At the heart of this site sat an isoleucine, projecting from a helix of our target, a bacterial STAS domain-containing protein. Facing it was a helical minibinder of 67 residues.

Here is the target, possibly one domain of the full protein: MRGQIPILRIGPTLLTTVHIDLRDAVADAFQEDVLEAIEKTGSTGLLIDISGLDTVDSYVARIVAETGRMAKLMGTSTVLVGMRPEVSATLIRMGYAMEGVRTALNVDDGLELLGHVVPKRRGT

And here is the starting binder: PTLLEELEAEDSAAAFAYYLLEIAFQGGVPNAEMNELLDAVYEQAGKRNPKLAELIEQLRERVAARP

This is the structural model for those sequences.
């Protein structure tokens, strides 16, 4: 199950795109892969892209939150990106809260949260 | 620091709830549903967190201004 969810490096930030269900051995392997990548690269940011997931239930949300906590212990800030608006509405209605993880609409916005300069920025 | 940055430092769960609202808004969720979601987050957490409550009202104004 190791390596099923790829982790790419973009400067000081790791990007991972989750497009298969995080369960049992897949979830364990994913967290081990992330931890190893942070250790090896010394990355300060982690982007988790869930745009490929139609649903995010409490189980998947818990795995993401745990991964963010593990990353934080290693000095790495986690941003969740690509959440579909219907998933967001569902999580609100469930009353779900996720500590220690920030969110952004897409990878570019997530990178900006982590301190990157993004070429196609909008003025504030 | 921005209001959201202050909220994140004090209460990351409340900041996450606000980000869920922002995702729904930017994703084009219709105004009627957005108002329901804003009310839901206010009841769940905003009542007890003045900074979140202010962010909710700022977003409500943005919802109302959307065509």
């Amino acid at each position: 199950m190791r390596g099923q969810i790829p982790i790419l490096r973009i400067g000081p930030t790791l990007l991972t795109t989750v497009h298969i269900d995080l369960r049992d051995a897949v979830a364990d392997a994913f967290q081990e892969d992330v931890l190893e990548a942070i250790e090896k690269t010394g990355s300060t940011g982690l982007l988790i892209d869930i745009s490929g997931l139609d649903t995010v239930d409490s189980y998947v949300a818990r795995i993401v939150a745990e991964t963010g906590r593990m990353a934080k212990l290693m000095g790495t800030s986690t941003v969740l990106v690509g959440m579909r608006p219907e998933v967001s509405a569902t999580l609100i209605r469930m009353g779900y809260a996720m500590e220690g993880v920030r969110t952004a609409l897409n990878v570019d916005d997530g990178l900006e949260l982590l301190g990157h300069v993004v070429p196609k920025r909008r003025g504030t | 620091p921005t209001l959201l940055e202050e909220l994140e430092a004090e209460d990351s769960a409340a900041a996450f709830a606000y980000y869920l609202l922002e995702i729904a808004f930017q994703g084009g969720v219709p105004n009627a549903e957005m108002n329901e979601l804003l009310d839901a987050v206010y009841e769940q957490a905003g009542k007890r967190n003045p900074k979140l409550a202010e962010l909710i009202e700022q977003l409500r104004e943005r919802v109302a201004a959307r065509p």

That isoleucine was the target's Ile92, with Arg93 beside it and a loop leading on to a strand at Arg102 and Thr103. All structures and binding outcomes here were computed rather than measured, so experiments might tell a different story.

## Mutant 1: V41F

In the binder's third helix, Val41 rested against the target's Ile92. The model said that V41F greatly weakened the interface, and it could not place this mutant with confidence. Presumably the ring was too large for the space valine had filled.

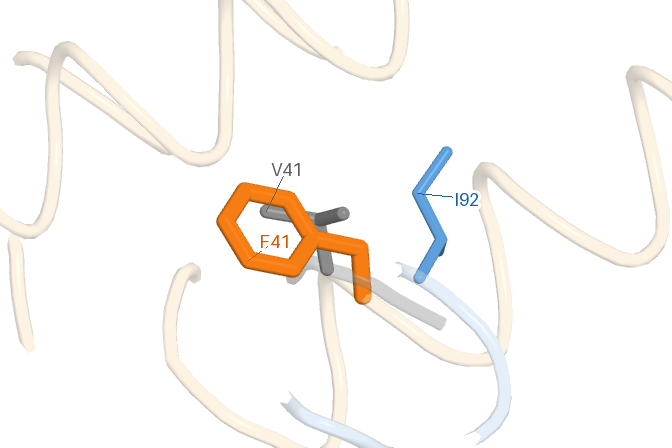
V41F beside the target's Ile92, with the old side chain in gray, the new one in orange and the target in blue. Each close-up shows one of several predicted models, with close polar atoms joined by dashes; some don't hold up in repeat predictions, and the text doesn't count them.

## Mutant 2: E22W

Glu22, in the binder's second helix, had no lasting contact with the target. In the E22W mutant, predicted recognition was about equal to that of the starting design. Tryptophan found no partner either, and the substitution was dropped.

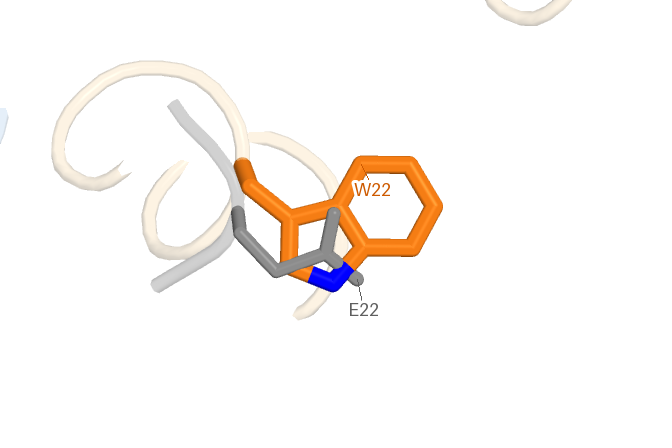
E22W, with no target residue near enough to draw.

## Mutant 3: F16L

F16L shrank a second-helix residue that lay against the target's Ala97, Met98 and Thr103. What followed was a large impairment of predicted binding. Leucine kept Met98 and Thr103 but let go of Ala97, and the binder's Ser12 lost its hydrogen bond to the target's Gly100 backbone. The broad ring had probably helped seat this part of the helix.

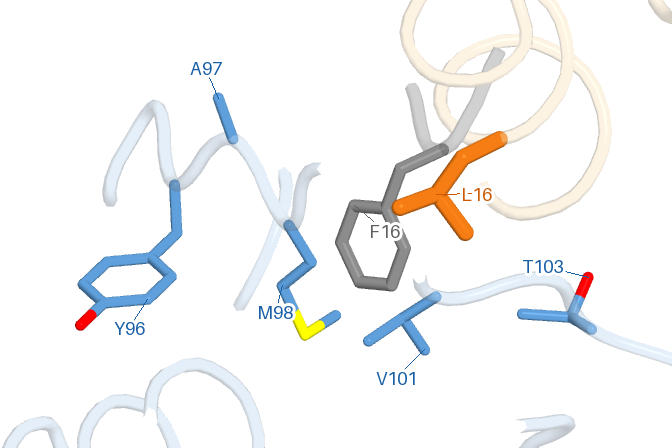
F16L among the target's Tyr96, Ala97, Met98, Val101 and Thr103.

## Mutant 4: A40M

Back in the third helix, Ala40 only grazed the target's Ile92. The model said that A40M strengthened the interface, making this the best design so far. Methionine lay against the target's Arg93, while the binder's Glu33 stopped packing there but kept its salt bridge. Arginine has a hydrocarbon stem beneath its charge, which likely suited a long, flexible, nonpolar neighbor.

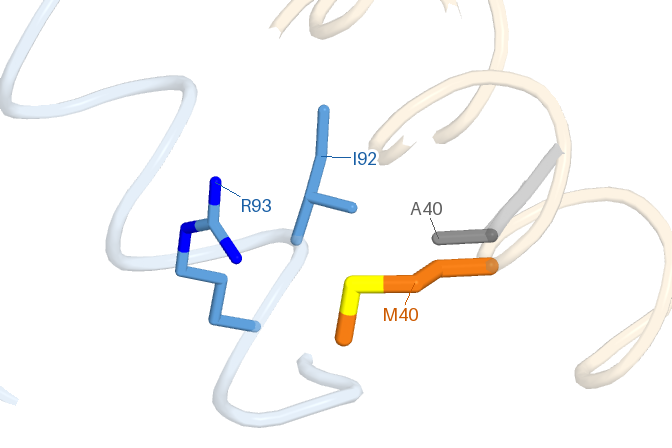
A40M with the target's Ile92 and Arg93.

## Mutant 5: I23M

In that design, the second helix's Ile23 touched the target's Met83, Ser88 and Thr103. With I23M, computed recognition was poorer than in the best design so far. Methionine went to the target's Ala104 and Leu105 instead, and the backbone of the binder's Leu20 lost its hydrogen bond to Ser88. The compact, branched isoleucine apparently fitted better.

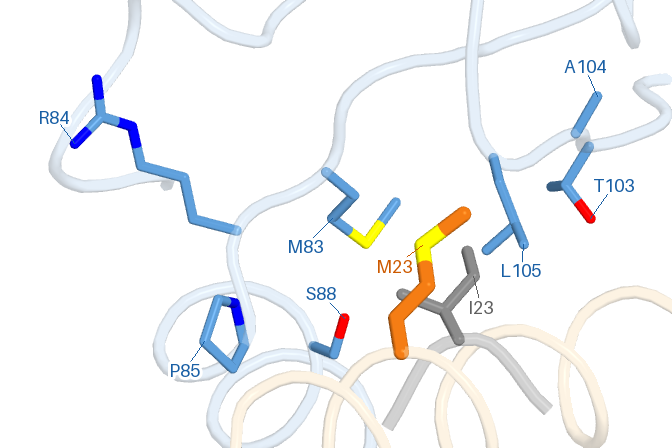
I23M with target residues including Met83, Ser88, Thr103, Ala104 and Leu105.

## Mutant 6: L20F

L20F changed a second-helix leucine nestled among the target's Met83, Ser88, Leu91 and Ile92, its backbone hydrogen-bonded to Ser88. Predicted binding fell sharply. No reliable arrangement of the complex emerged, so we can only infer that this largely nonpolar hollow had no room for a rigid ring.

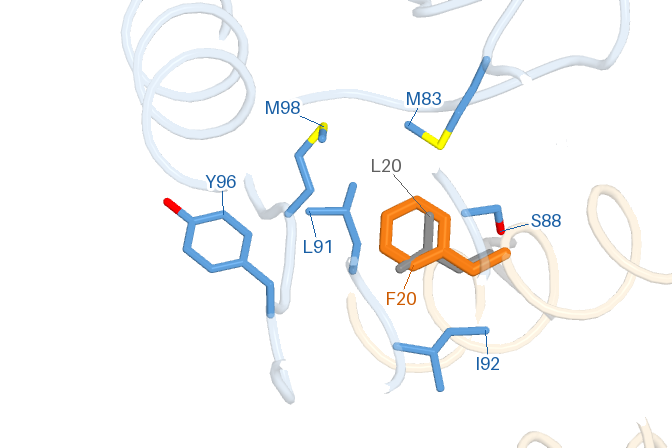
L20F with target residues including Met83, Ser88, Leu91 and Ile92.

## Mutant 7: L37W

From the third helix, Leu37 met the target's Ala89, Ile92 and Arg93. According to the model, L37W severely weakened the interface. The binder's position became uncertain, plausibly because tryptophan's bulk kept the two helices apart.

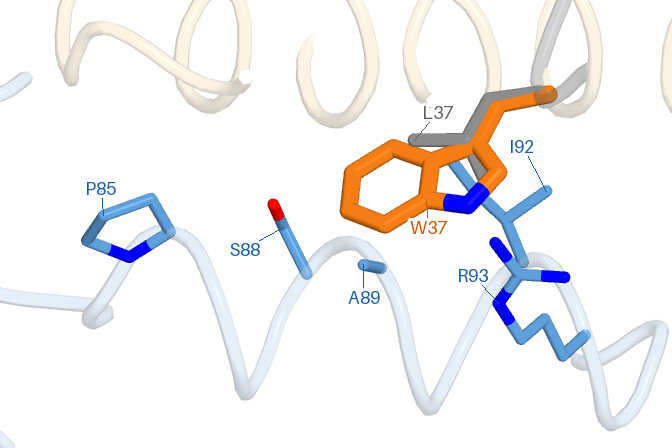
L37W laid onto the earlier design's pose, with the target's Pro85, Ser88, Ala89, Ile92 and Arg93.

## Mutant 8: F16L

F16L came up again, now alongside Met40, with the binder's Phe16 still covering the target's Ala97, Met98 and Thr103. Predicted recognition was far poorer than in the best design so far. This time leucine held Ala97 and Met98 but lost Thr103, as did the binder's Tyr19, and the Ser12 hydrogen bond vanished again. In either setting, leucine seemed unable to span the patch.

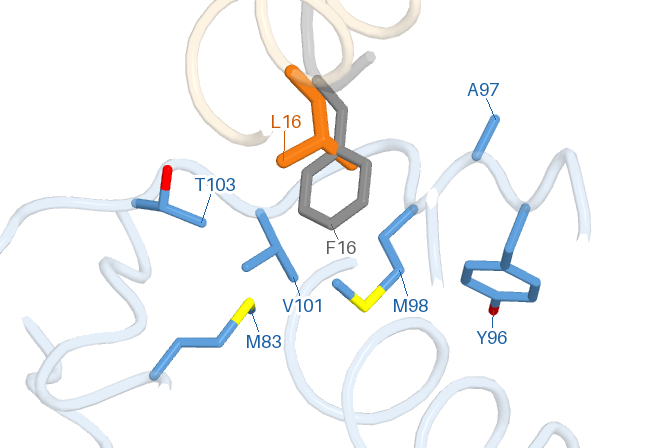
F16L with target residues including Ala97, Met98 and Thr103.

## Mutant 9: L37Y

L37Y put tyrosine where the binder's leucine met the target's Ala89, Ile92 and Arg93. The result was a large loss of modelled binding. Yet tyrosine kept those partners and hydrogen-bonded to Arg93, and the binder's Met40 reached Ile92. The visible cost was the salt bridge from the binder's Glu33 to Arg93. Taken with tryptophan, this suggested that aromatic bulk fitted badly here, even when it added contacts.

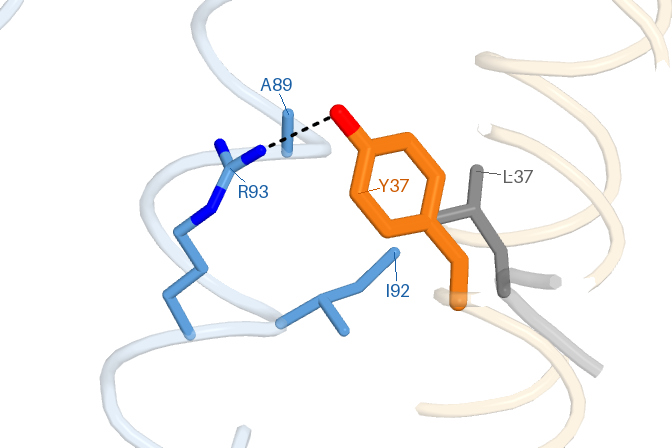
L37Y with the target's Ala89, Ile92 and Arg93.

## Mutant 10: E36Y

Next door on the binder, Glu36 formed its own salt bridge with the target's Arg93. The model said that E36Y weakened the interface. Tyrosine leaned on the arginine, but a neutral ring apparently could not make up for the lost charge pairing.

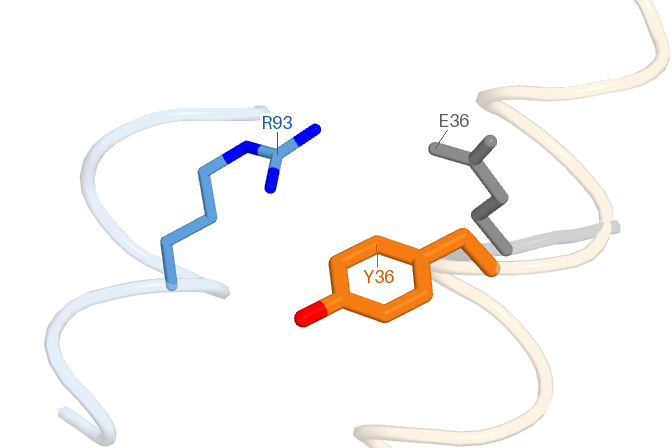
E36Y with the target's Arg93.

## Mutant 11: A17R

Ala17, in the second helix, had no regular partner on the target. In the A17R mutant, predicted recognition improved, and the substitution was carried forward with Met40. Arginine lay along the target's Ala97 and hydrogen-bonded to the Gly95 backbone, while the binder's Met40 gained contact with Ile92. Length probably let it reach a loop that alanine could not.

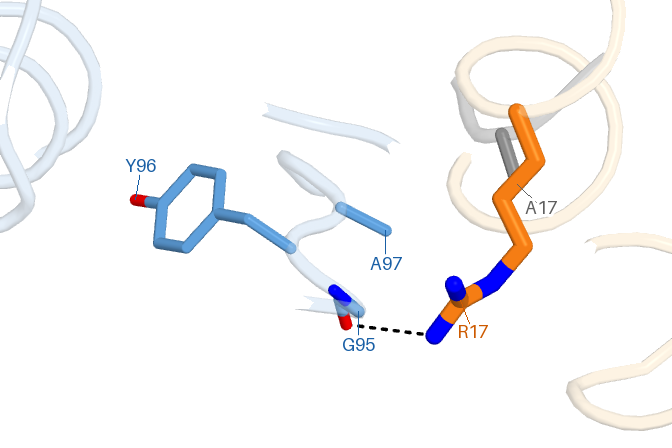
A17R with the target's Gly95, Tyr96 and Ala97.

## Mutant 12: R17N

R17N then replaced that arginine, with its links to the target's Gly95 and Ala97. Computed binding was impaired. Asparagine merely brushed the target's Tyr96 and Ala97, and the hydrogen bond was gone, suggesting that it was too short to settle on the loop.

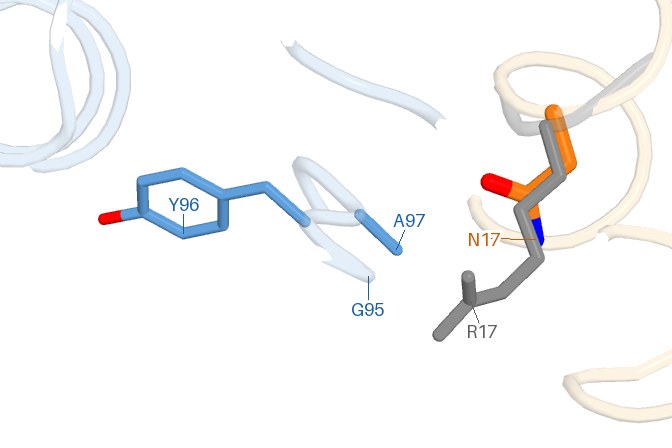
R17N with the target's Gly95, Tyr96 and Ala97.

## Mutant 13: A32E

The third helix's Ala32 made no consistent contact with the target. In the model, A32E left the interface about as strong as before. Glutamate did not engage the target either, so its charge presumably had little to act on, and alanine stayed.

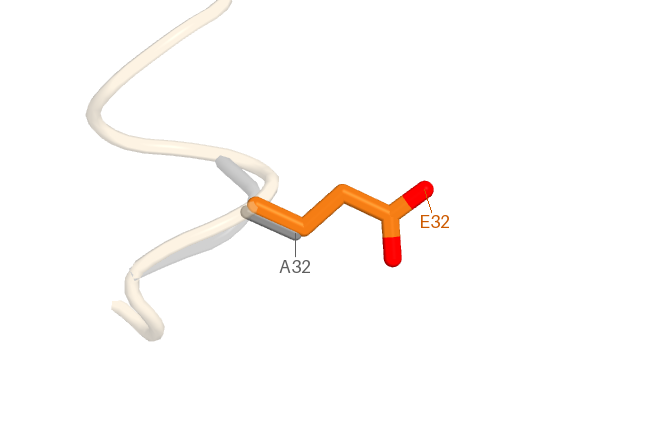
A32E, with no target residue near enough to draw.

## Mutant 14: F16I

F16I returned us to the binder's ring on the target's Ala97, Met98 and Thr103. Predicted recognition fell far below that of the best design so far. Isoleucine only skimmed the target's Val101, Arg102 and Thr103. Elsewhere on the binder, Glu8 stopped packing against Arg102, Ser12 lost its bond to Gly100, and Tyr19 left Thr103, although Ile23 picked up Leu105. As with leucine, being hydrophobic seemed insufficient without the ring's size and shape.

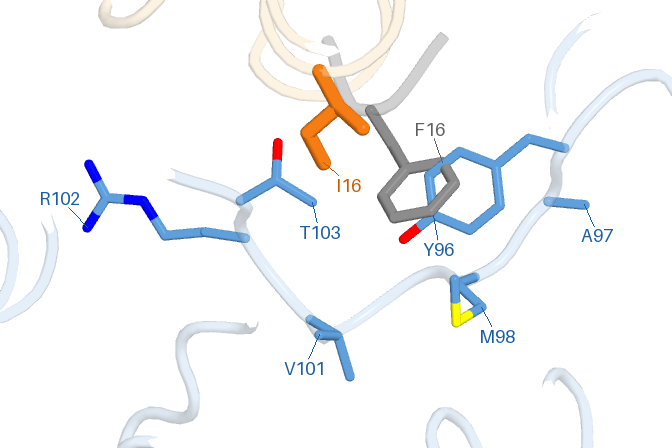
F16I with target residues including Ala97, Met98, Val101, Arg102 and Thr103.

## Mutant 15: Y19Q

Y19Q exchanged a second-helix tyrosine that rested on the target's Thr103. What followed was enhanced predicted binding, and Gln19 joined Arg17 and Met40 in the best design so far. Glutamine kept the packing and hydrogen-bonded to both the backbone and side chain of Thr103, although the binder's Met40 slipped off Ile92. An amide can donate and accept hydrogen bonds, which likely suited this polar stretch of strand.

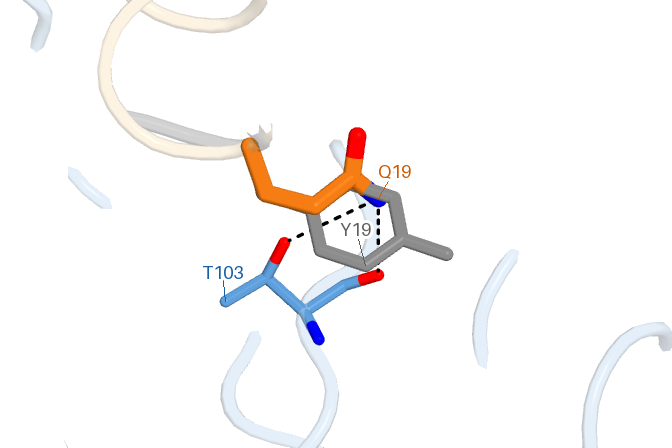
Y19Q with the target's Thr103.

## Mutant 16: R17Q

The binder's Arg17 still touched the target's Ala97 and bonded to the Gly95 backbone. The model said that R17Q made little difference, so arginine remained. Glutamine lost the bond but kept Ala97, and the binder's Ala13, Phe16 and Ile23 gained contacts with the target's Glu99, Leu80 and Thr103, respectively. Perhaps reaching Ala97 mattered more than charge or the bond, or perhaps those gains compensated.

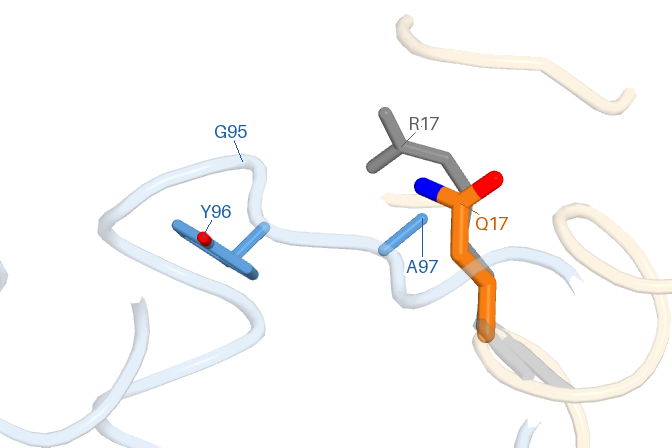
R17Q with the target's Gly95, Tyr96 and Ala97.

## Mutant 17: Q44V

Gln44, in the third helix, hydrogen-bonded to the backbone of the target's Ile92. In the Q44V mutant, predicted recognition roughly matched the best design so far, which stayed unchanged. Valine made no lasting contact, so the bond was probably worth little, as often happens when water can take a partner's place.

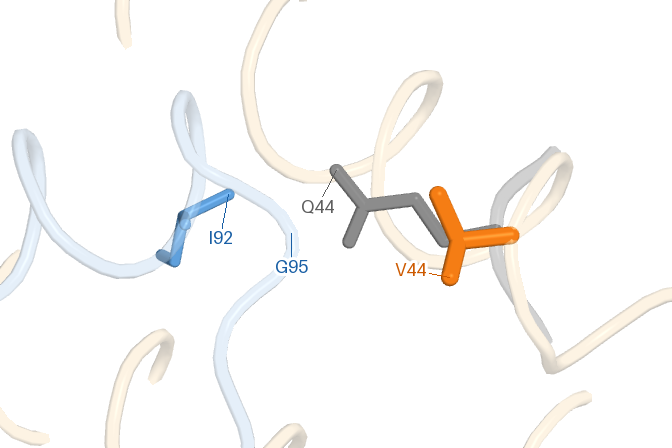
Q44V with the target's Ile92 and Gly95.

## Mutant 18: Q44K

Q44K replaced the same glutamine, with its bond to the target's Ile92. There was essentially no net effect on computed binding, and glutamine was retained. Lysine lay against the target's Gly95 instead, reinforcing the impression of a tolerant position.

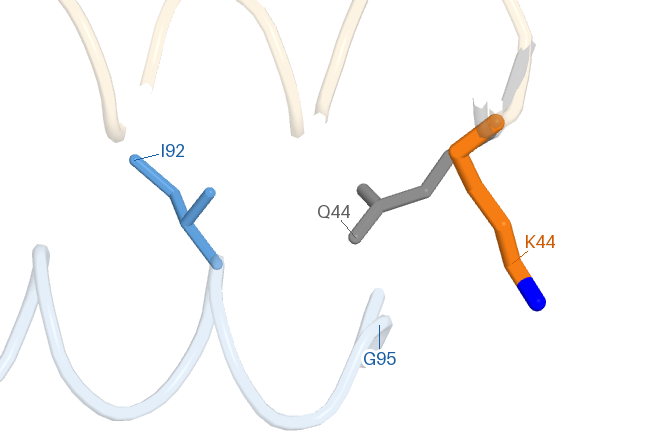
Q44K with the target's Ile92 and Gly95.

## Mutant 19: L37I

L37I swapped the binder's leucine on the target's Ala89, Ile92 and Arg93 for its isomer. The model said that the interface was about as strong as before, and leucine stayed. Isoleucine gave up Ala89 but held Ile92 and Arg93. Unlike the aromatic rings, an aliphatic side chain of the same size apparently still fitted.

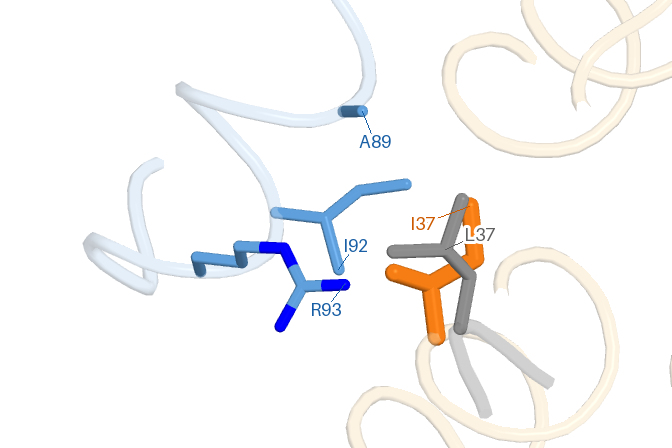
L37I with the target's Ala89, Ile92 and Arg93.

## What the target wanted

The best design overall was mutant 15, which carried A40M, A17R and Y19Q: PTLLEELEAEDSAAAFRYQLLEIAFQGGVPNAEMNELLDMVYEQAGKRNPKLAELIEQLRERVAARP

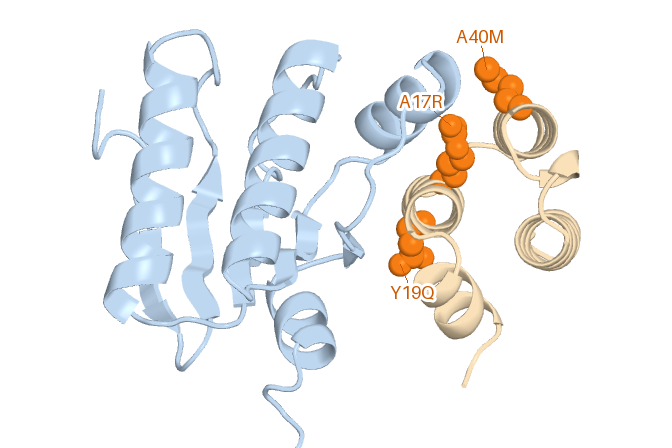
The final complex, with the target in pale blue, the binder in pale orange and the side chains that differ from the start as orange spheres.

Its interface was modelled with confidence, and its predicted binding was far better than at the start.

The predictions favored a closely fitted nonpolar core. On the binder, that meant the ring of Phe16 across the target's Ala97, Met98 and Thr103, modest aliphatic side chains at positions 20, 37 and 41 around the target's Ile92, and isoleucine rather than methionine at 23. Around this core, they favored meeting the target's Arg93 with glutamates at 33 and 36 and methionine at 40, reaching its Ala97 with a long side chain such as arginine or glutamine at 17, and pairing its Thr103 with glutamine at 19.

Binder positions 22, 32 and 44 were indifferent to the substitutions tried. The things to avoid, by these predictions, were aromatic bulk at 20, 37 or 41, a smaller aliphatic residue at 16, a short side chain at 17, and giving up a salt bridge to the target's Arg93.